# Side-chain preferences of a minibinder against phosphoribosyl-AMP cyclohydrolase

The target is phosphoribosyl-AMP cyclohydrolase, an enzyme of histidine biosynthesis.

Target sequence: MLKVDRSLLNKIDFEKGNGLIPVVTQDVNTKKVLMVAYVNKEALEKTLETGFAHYYSRSRKELWKKGETSGHVQKVVNVYIDCDEDTLLYEVEQTGVACHTGEYSCFFRKLAEREDE

Starting minibinder, 77 residues: QSFYDEEDDAKREIVIQLFEQVLERLKGRNPALYQEIKMRKAYFLDHPDADPVAALESMIRLLAEAAASGGLSASHQ

Backbone model:
Amino acid sequence: MLKVDRSLLNKIDFEKGNGLIPVVTQDVNTKKVLMVAYVNKEALEKTLETGFAHYYSRSRKELWKKGETSGHVQKVVNVYIDCDEDTLLYEVEQTGVACHTGEYSCFFRKLAEREDE
Amino acid sequence: QSFYDEEDDAKREIVIQLFEQVLERLKGRNPALYQEIKMRKAYFLDHPDADPVAALESMIRLLAEAAASGGLSASHQ
Repeated sequence: MLKVDRSLLNKIDFEKGNGLIPVVTQDVNTKKVLMVAYVNKEALEKTLETGFAHYYSRSRKELWKKGETSGHVQKVVNVYIDCDEDTLLYEVEQTGVACHTGEYSCFFRKLAEREDE
Repeated sequence: QSFYDEEDDAKREIVIQLFEQVLERLKGRNPALYQEIKMRKAYFLDHPDADPVAALESMIRLLAEAAASGGLSASHQ
């Protein structure tokens, strides 16, 4: 069960994003960034109540539990709010893979990298 | 508004139907490939904003790998 700081919860700036907050989700064990998605208040509350990541789909206008069909759920260990109070970090225990392509992380294609100097 | 949503819903429905057609054809023939395609369908269903083209490409890649190896290839890259 998640212990929630209610004063910080009330500071989250949902108005800036028209009711939505971007969430960066990171595997607590590997430290890999897995995905970025959005939450509204309901999705965040459901996440805090259940301990499993729930997001809000802008295209479907619906709340969704990550991994509900596949079993590849994200058990939330920590939630952080960023310095501007308009972005969240979920540190999760990821079961299986996080990307719908079958990749462990949605960030698997390298666009650029620094060459050795 | 709803116009672009309706088109995305149609693409999503088509991809789901394609997954189901492939699964029906694999039923009882290639258990490992069947399970991998079934899992790809589950990943797609779990994610309402999933790109239907990417999901379809993932399925096609698994089928192509299986055909090249005579149906024995692993489902993961």

The site on the target consists mostly of loops: R58 to R60, K66 to H72, and V97 to G102. Strand residues, including S57, E62 and W64, complete it.

All structures and all effects on binding described here come from computation, and none has been measured. Each candidate is built on, and compared with, the best design so far, called the reference. Substitutions are always in the binder.

## Helix 2 and its surroundings

The first candidate carries Y43N in helix 2 and scores about level with the starting design. An aromatic ring gives way to a small amide, but neither design can be placed reliably on the target, so there are no contacts to compare. The starting design remains the reference.

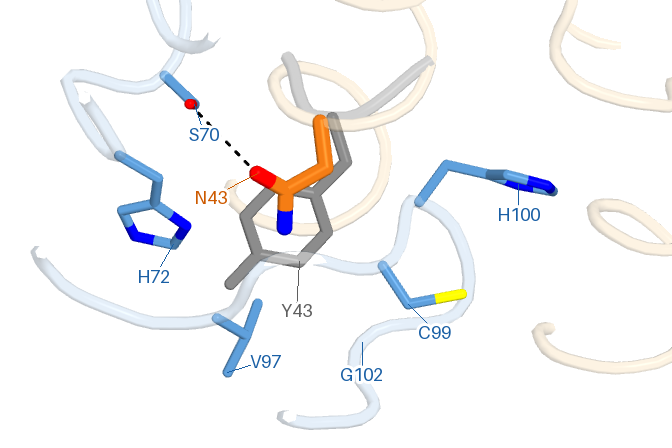
Y43N near target S70, H72 and H100, with the old side chain gray, the new one orange and target residues blue. Here and below, any dashes link polar atoms that lie close in one sampled model; the description keeps to bonds found in a majority of the models.

Combining D46E in helix 2 with the loop substitutions D5L and D49E is predicted to diminish binding. One acid is removed and two are lengthened. The binding mode is still undefined, which leaves the decline unexplained.

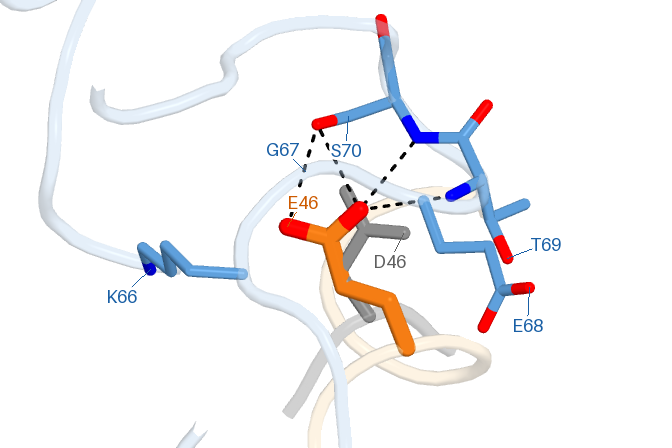
D46E beside the target loop from K66 to S70.

L18R in helix 1, Y43N in helix 2 and A54V in helix 3 together outperform the starting design by a wide margin in silico, and this candidate becomes the reference. The binder now has a well-defined position. Its N43 hydrogen bonds to target S70 and H72 and rests against H100, which the branched side chain of V54 also meets. R18 makes no lasting contact. Since Y43N alone changes little, at least one of its companions appears necessary, and contact with the target makes V54 the more plausible one.

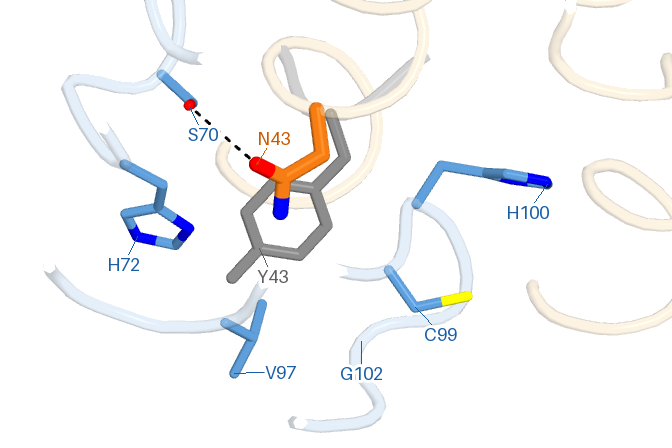
Y43N with target S70, H72, V97 and H100.

F44S, in helix 2, gives a poorer predicted binder. Both side chains only graze target H100, but neighboring contacts shift. Binder A42 leaves target T69 and N43 loses its hydrogen bond to S70, while binder D46 gains a salt bridge to K66 and trades packing on G67 for a backbone hydrogen bond. The ring may help to position helix 2.

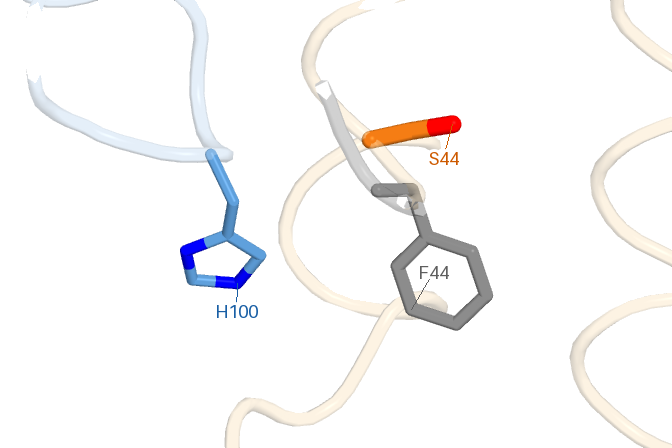
F44S next to target H100.

With D46I alone, the design scores far below the reference. D46 lies against target G67, T69 and S70, hydrogen bonding to the backbone of E68, T69 and S70 and to the hydroxyls of the latter two. A carboxylate suits such a loop because it can accept hydrogen bonds from several directions. Isoleucine's side chain accepts none, which probably explains why the candidate has no reliable placement.

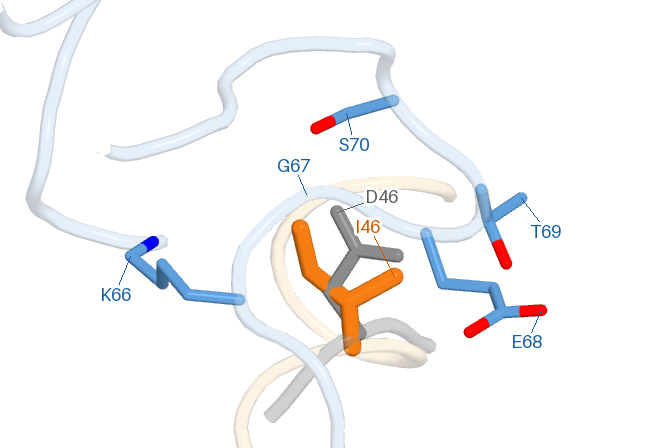
D46I laid onto the earlier design's pose, with target K66 to S70.

Pairing F44V with D46F makes binding much less likely, by the model. The ring near target H100 shrinks, the acid facing the G67 to S70 loop becomes a bulky hydrophobe, and the complex becomes uncertain. Given D46I, losing the carboxylate could be sufficient, although F44V may contribute.

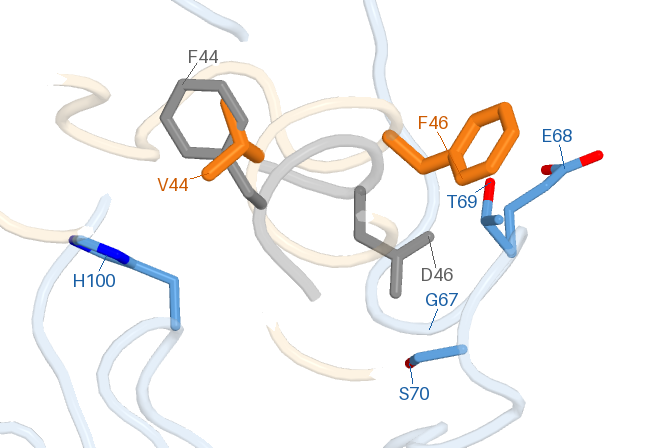
D46F and F44V laid onto the earlier design's pose, with target G67 to S70 and H100.

## The binder's loops and flanking helices

The next candidate combines D9L in helix 1, A50L in the loop after helix 2, and A55E in helix 3, and it underperforms severely in silico. In the reference, D9 forms a salt bridge with target R60, A50 sits against H100, and A55 brushes that same histidine. The candidate has no dependable binding mode. A lost charge pair and crowding at H100 are both plausible causes, but they cannot be separated here.

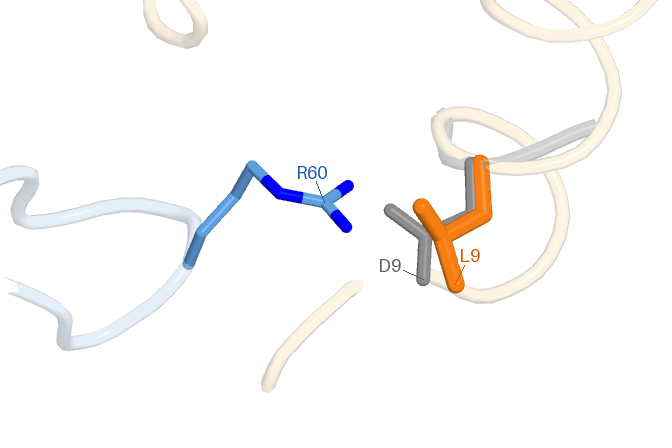
D9L laid onto the earlier design's pose, with target R60.

Y4F and F44L together score below the reference. Position 4, in the N-terminal loop, has no persistent target contact with or without its hydroxyl, and L44 skims target H100 much as F44 does. The contacts do not account for the decline, though F44S also points to a preference for phenylalanine.

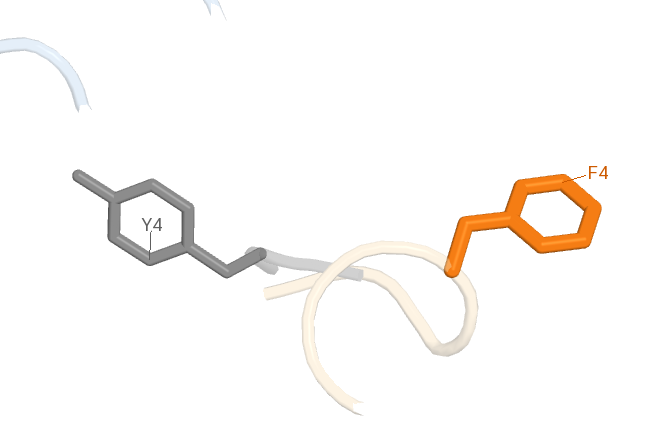
Y4F with the old binder laid onto the new pose and no target residue close enough to draw.

H47N, in the loop after helix 2, is predicted to boost binding and is carried forward. Asparagine lies against target W64, as histidine does. Nearby, binder L45 gains contact with target T69, and D46 exchanges its hydrogen bond to the T69 side chain for one to the G67 backbone. The smaller residue may let the end of helix 2 settle more favorably against the target loop.

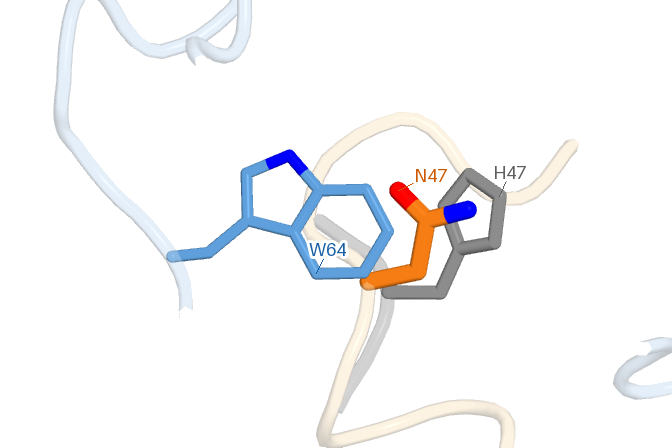
H47N beside target W64.

Introducing N47I and A50L into the same binder loop yields a far poorer predicted binder. The compact residues facing target W64 and H100, respectively, become larger hydrophobes, and no clear docking arrangement remains. A50L recurs from an earlier steep decline, suggesting limited room beside H100, but N47I could also be responsible.

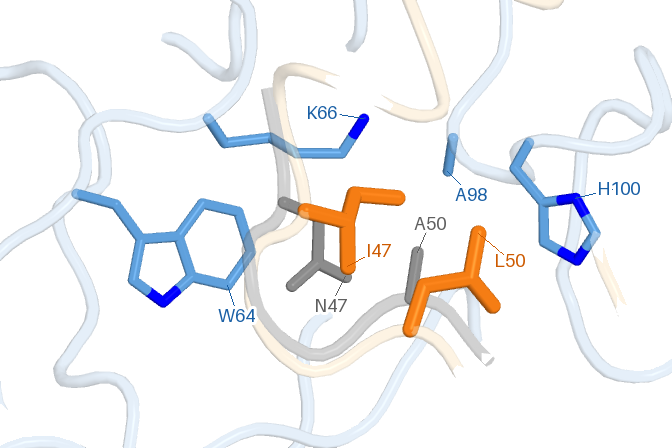
N47I and A50L with target W64, K66, A98 and H100.

M39R, N47S and V54H jointly are predicted to diminish binding sharply. In the reference, M39 of helix 2 rests on target H72, N47 on W64, and V54 on H100. The candidate cannot be positioned with confidence. Replacing two nonpolar side chains with charged or polar ones may spoil the packing on the target histidines, although no single substitution can be blamed.

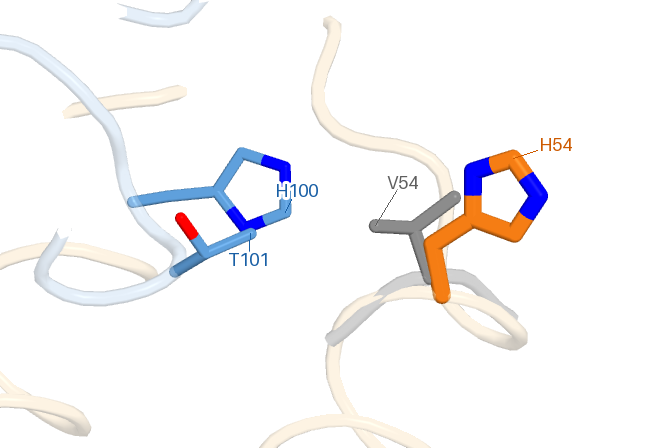
V54H near target H100 and T101.

The candidate with D46E and N47F underperforms in silico. E46 keeps the hydrogen bonds to the target's G67 to S70 backbone and adds a salt bridge with K66, while F47 reaches H100 as well as W64. Binder L45, however, loses contact with T69. The larger side chains may displace the helix end, offsetting the added contacts. Unlike isoleucine, glutamate at position 46 preserves a defined complex, supporting a role for the carboxylate.

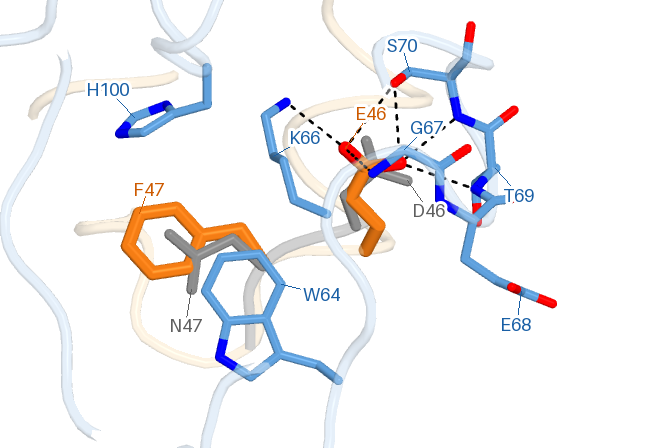
D46E and N47F with target W64, K66 to S70 and H100.

## Contacts around target S70, H72 and H100

E6L with A42S produces a better predicted binder, and both substitutions enter the reference. Position 6, in the N-terminal loop, makes no stable target contact before or after. S42 in helix 2 lies against target T69 and S70 as alanine does, with no new hydrogen bond to the target, and binder M39 gains contact with G102. A small polar residue may suit these hydroxyl-bearing neighbors, or removing the acid may help indirectly. Neither effect is isolated.

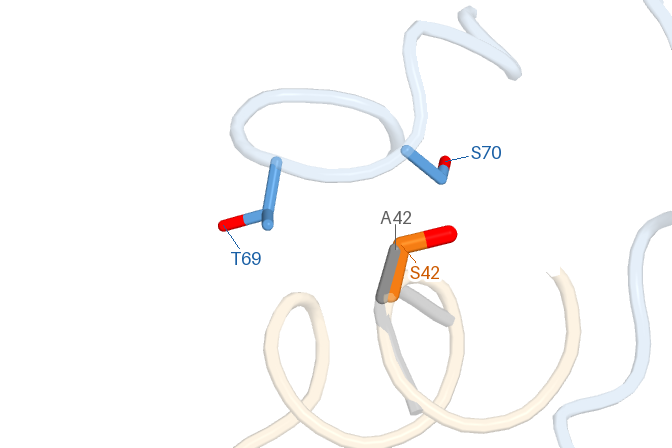
A42S beside target T69 and S70.

N43Y restores the starting residue and makes the design less likely to bind, by the model. In this reference, N43 hydrogen bonds to target K66 and H72 and touches H100. Tyrosine spreads across S70, H72, V97, H100 and G102 but makes neither bond. Despite some new contacts nearby, binder M39 loses target V97 and G102, and F44 loses H100. The small amide seems to fit better because it supplies polar bonds and leaves room for its neighbors, an advantage not evident in the starting design.

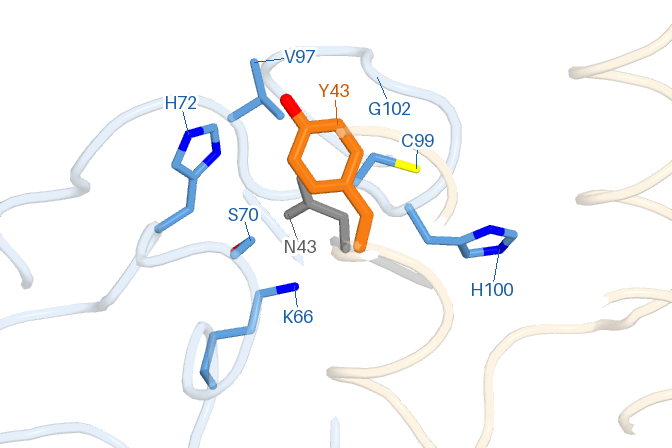
N43Y among target K66, S70, H72, V97, H100 and G102.

When D9P accompanies A50L, the candidate scores far below the reference. The acid that pairs with target R60 is removed, the methyl group against H100 is enlarged, and the binder's placement becomes unreliable. Proline may also disturb helix 1. Every candidate containing A50L has declined steeply, though always with other substitutions present.

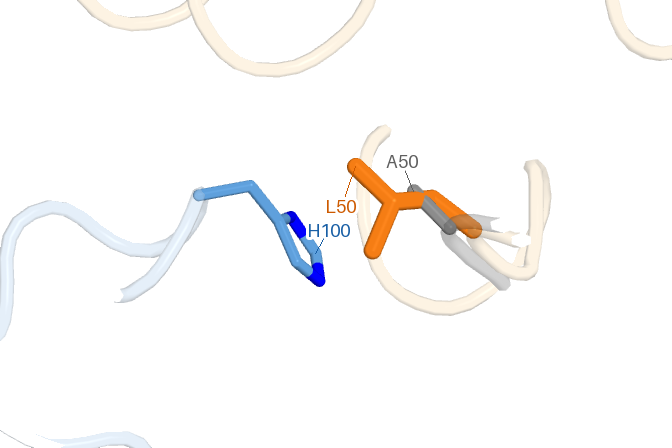
A50L next to target H100.

A candidate bearing F44Y, V54A and A55R is a much poorer predicted binder. All three positions face target H100 in the reference, F44 and V54 closely and A55 only marginally. The substitutions add a hydroxyl, trim a nonpolar side chain and introduce a long cation, and no trustworthy complex results. Disrupted packing around H100 is a reasonable inference, with each substitution's share unknown.

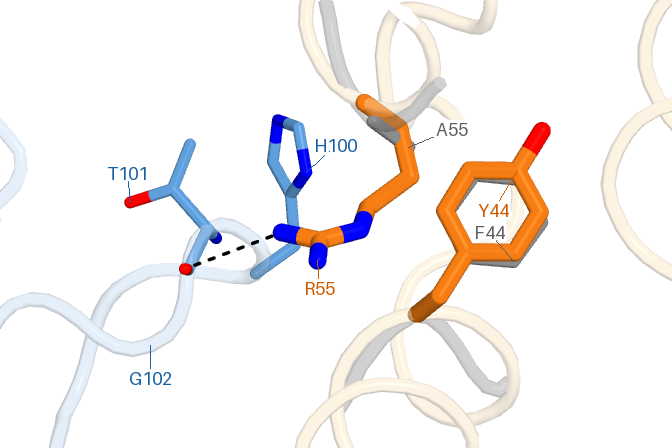
A55R and F44Y with target H100, T101 and G102.

## The target's S57 to W64 surface and the periphery

R40T, P48M and S58N together underperform heavily in silico. In the reference, R40 of helix 2 hydrogen bonds to the backbone of target T101, and S58 of helix 3 leans on the same residue. Between those helices, P48 nestles against target S57, R60 and W64. The candidate lacks a settled binding mode, perhaps because it alters the T101 contacts and removes a loop-stiffening proline at once.

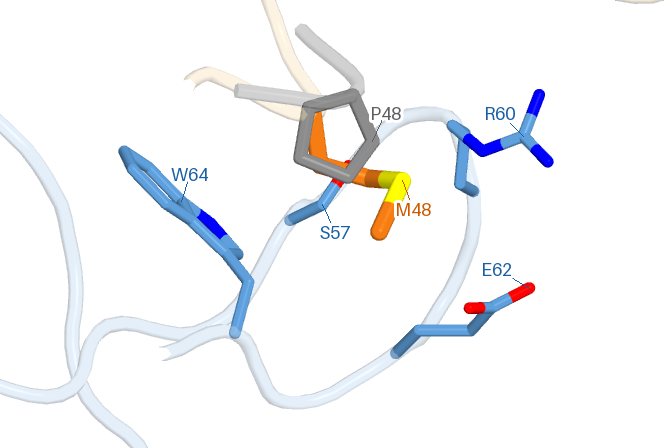
P48M with target S57, R60, E62 and W64.

P48L combined with V54Q is predicted to diminish binding greatly. Here the complex remains defined: L48 touches target R60, E62 and W64, and its backbone hydrogen bonds to S57. Q54 only skirts H100 and R109, whereas valine sits against H100. Binder F44 also loses H100, and N43 and D46 lose their bonds to target K66 while gaining other loop contacts. Looser packing at H100 and a more flexible binder loop could each contribute.

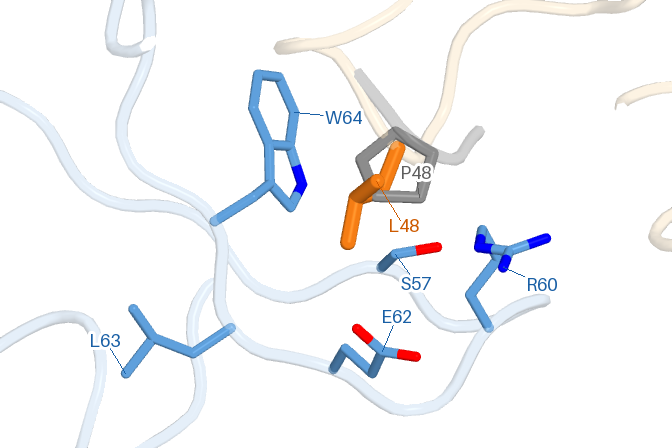
P48L with target S57, R60 and E62 to W64.

A74P leaves predicted binding essentially unchanged and is not retained. Neither alanine nor proline at this position in the C-terminal loop has a sustained contact with the target, consistent with the neutral result.

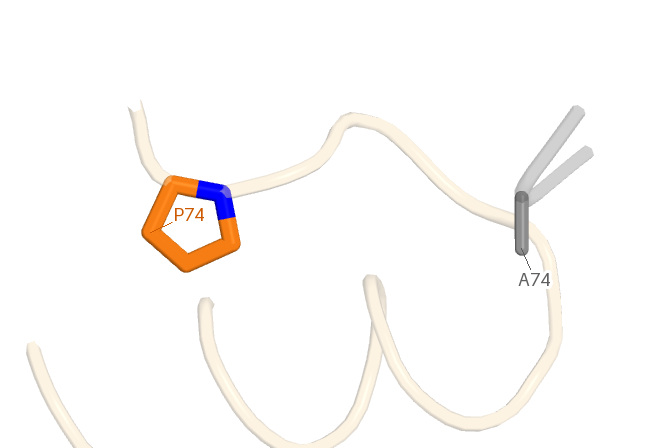
A74P with the old binder laid onto the new pose and no target residue within drawing range.

## The interface as a whole

The best design carries E6L, L18R, A42S, Y43N, H47N and A54V. It scores far above the starting design, and its interface is predicted with confidence.

Final sequence: QSFYDLEDDAKREIVIQRFEQVLERLKGRNPALYQEIKMRKSNFLDNPDADPVVALESMIRLLAEAAASGGLSASHQ

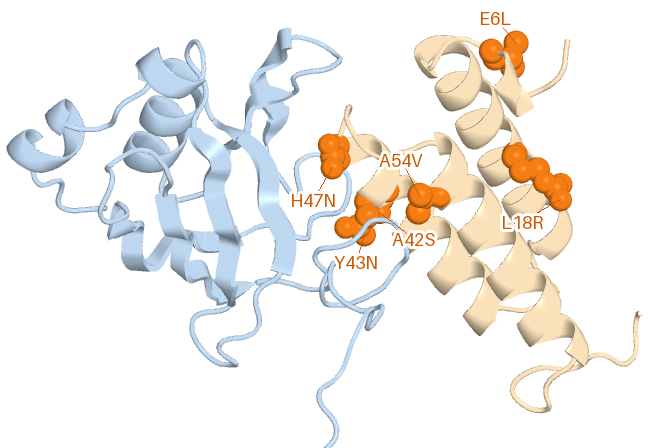
The final complex, with the target pale blue, the binder pale orange and side chains that differ from the start as orange spheres.

The predictions favor a binder that engages this target mainly through helix 2 and the following loop. The clearest preference is for aspartate at position 46, which hydrogen bonds to the target's G67 to S70 loop and pairs with K66. Single substitutions also support asparagine at 43 for bonding to target K66 and H72, phenylalanine at 44 beside H100, and asparagine at 47 against W64.

Combined substitutions give less direct support for compact nonpolar residues around target H100, namely alanine at 50 and valine at 54. The same caution applies to proline at 48 against target S57, R60 and W64, an acid at 9 opposite R60, methionine at 39 on H72, serine at 42 by T69 and S70, and binder R40 and S58 at T101.

The predictions disfavor a hydrophobe at 46, tyrosine at 43 and serine at 44, and probably also extra bulk at 47 or 50 and polar residues at 54. Overall, they favor short polar side chains facing the target's K66 to H72 loop and close nonpolar packing around H100, over larger side chains that merely reach more of the surface.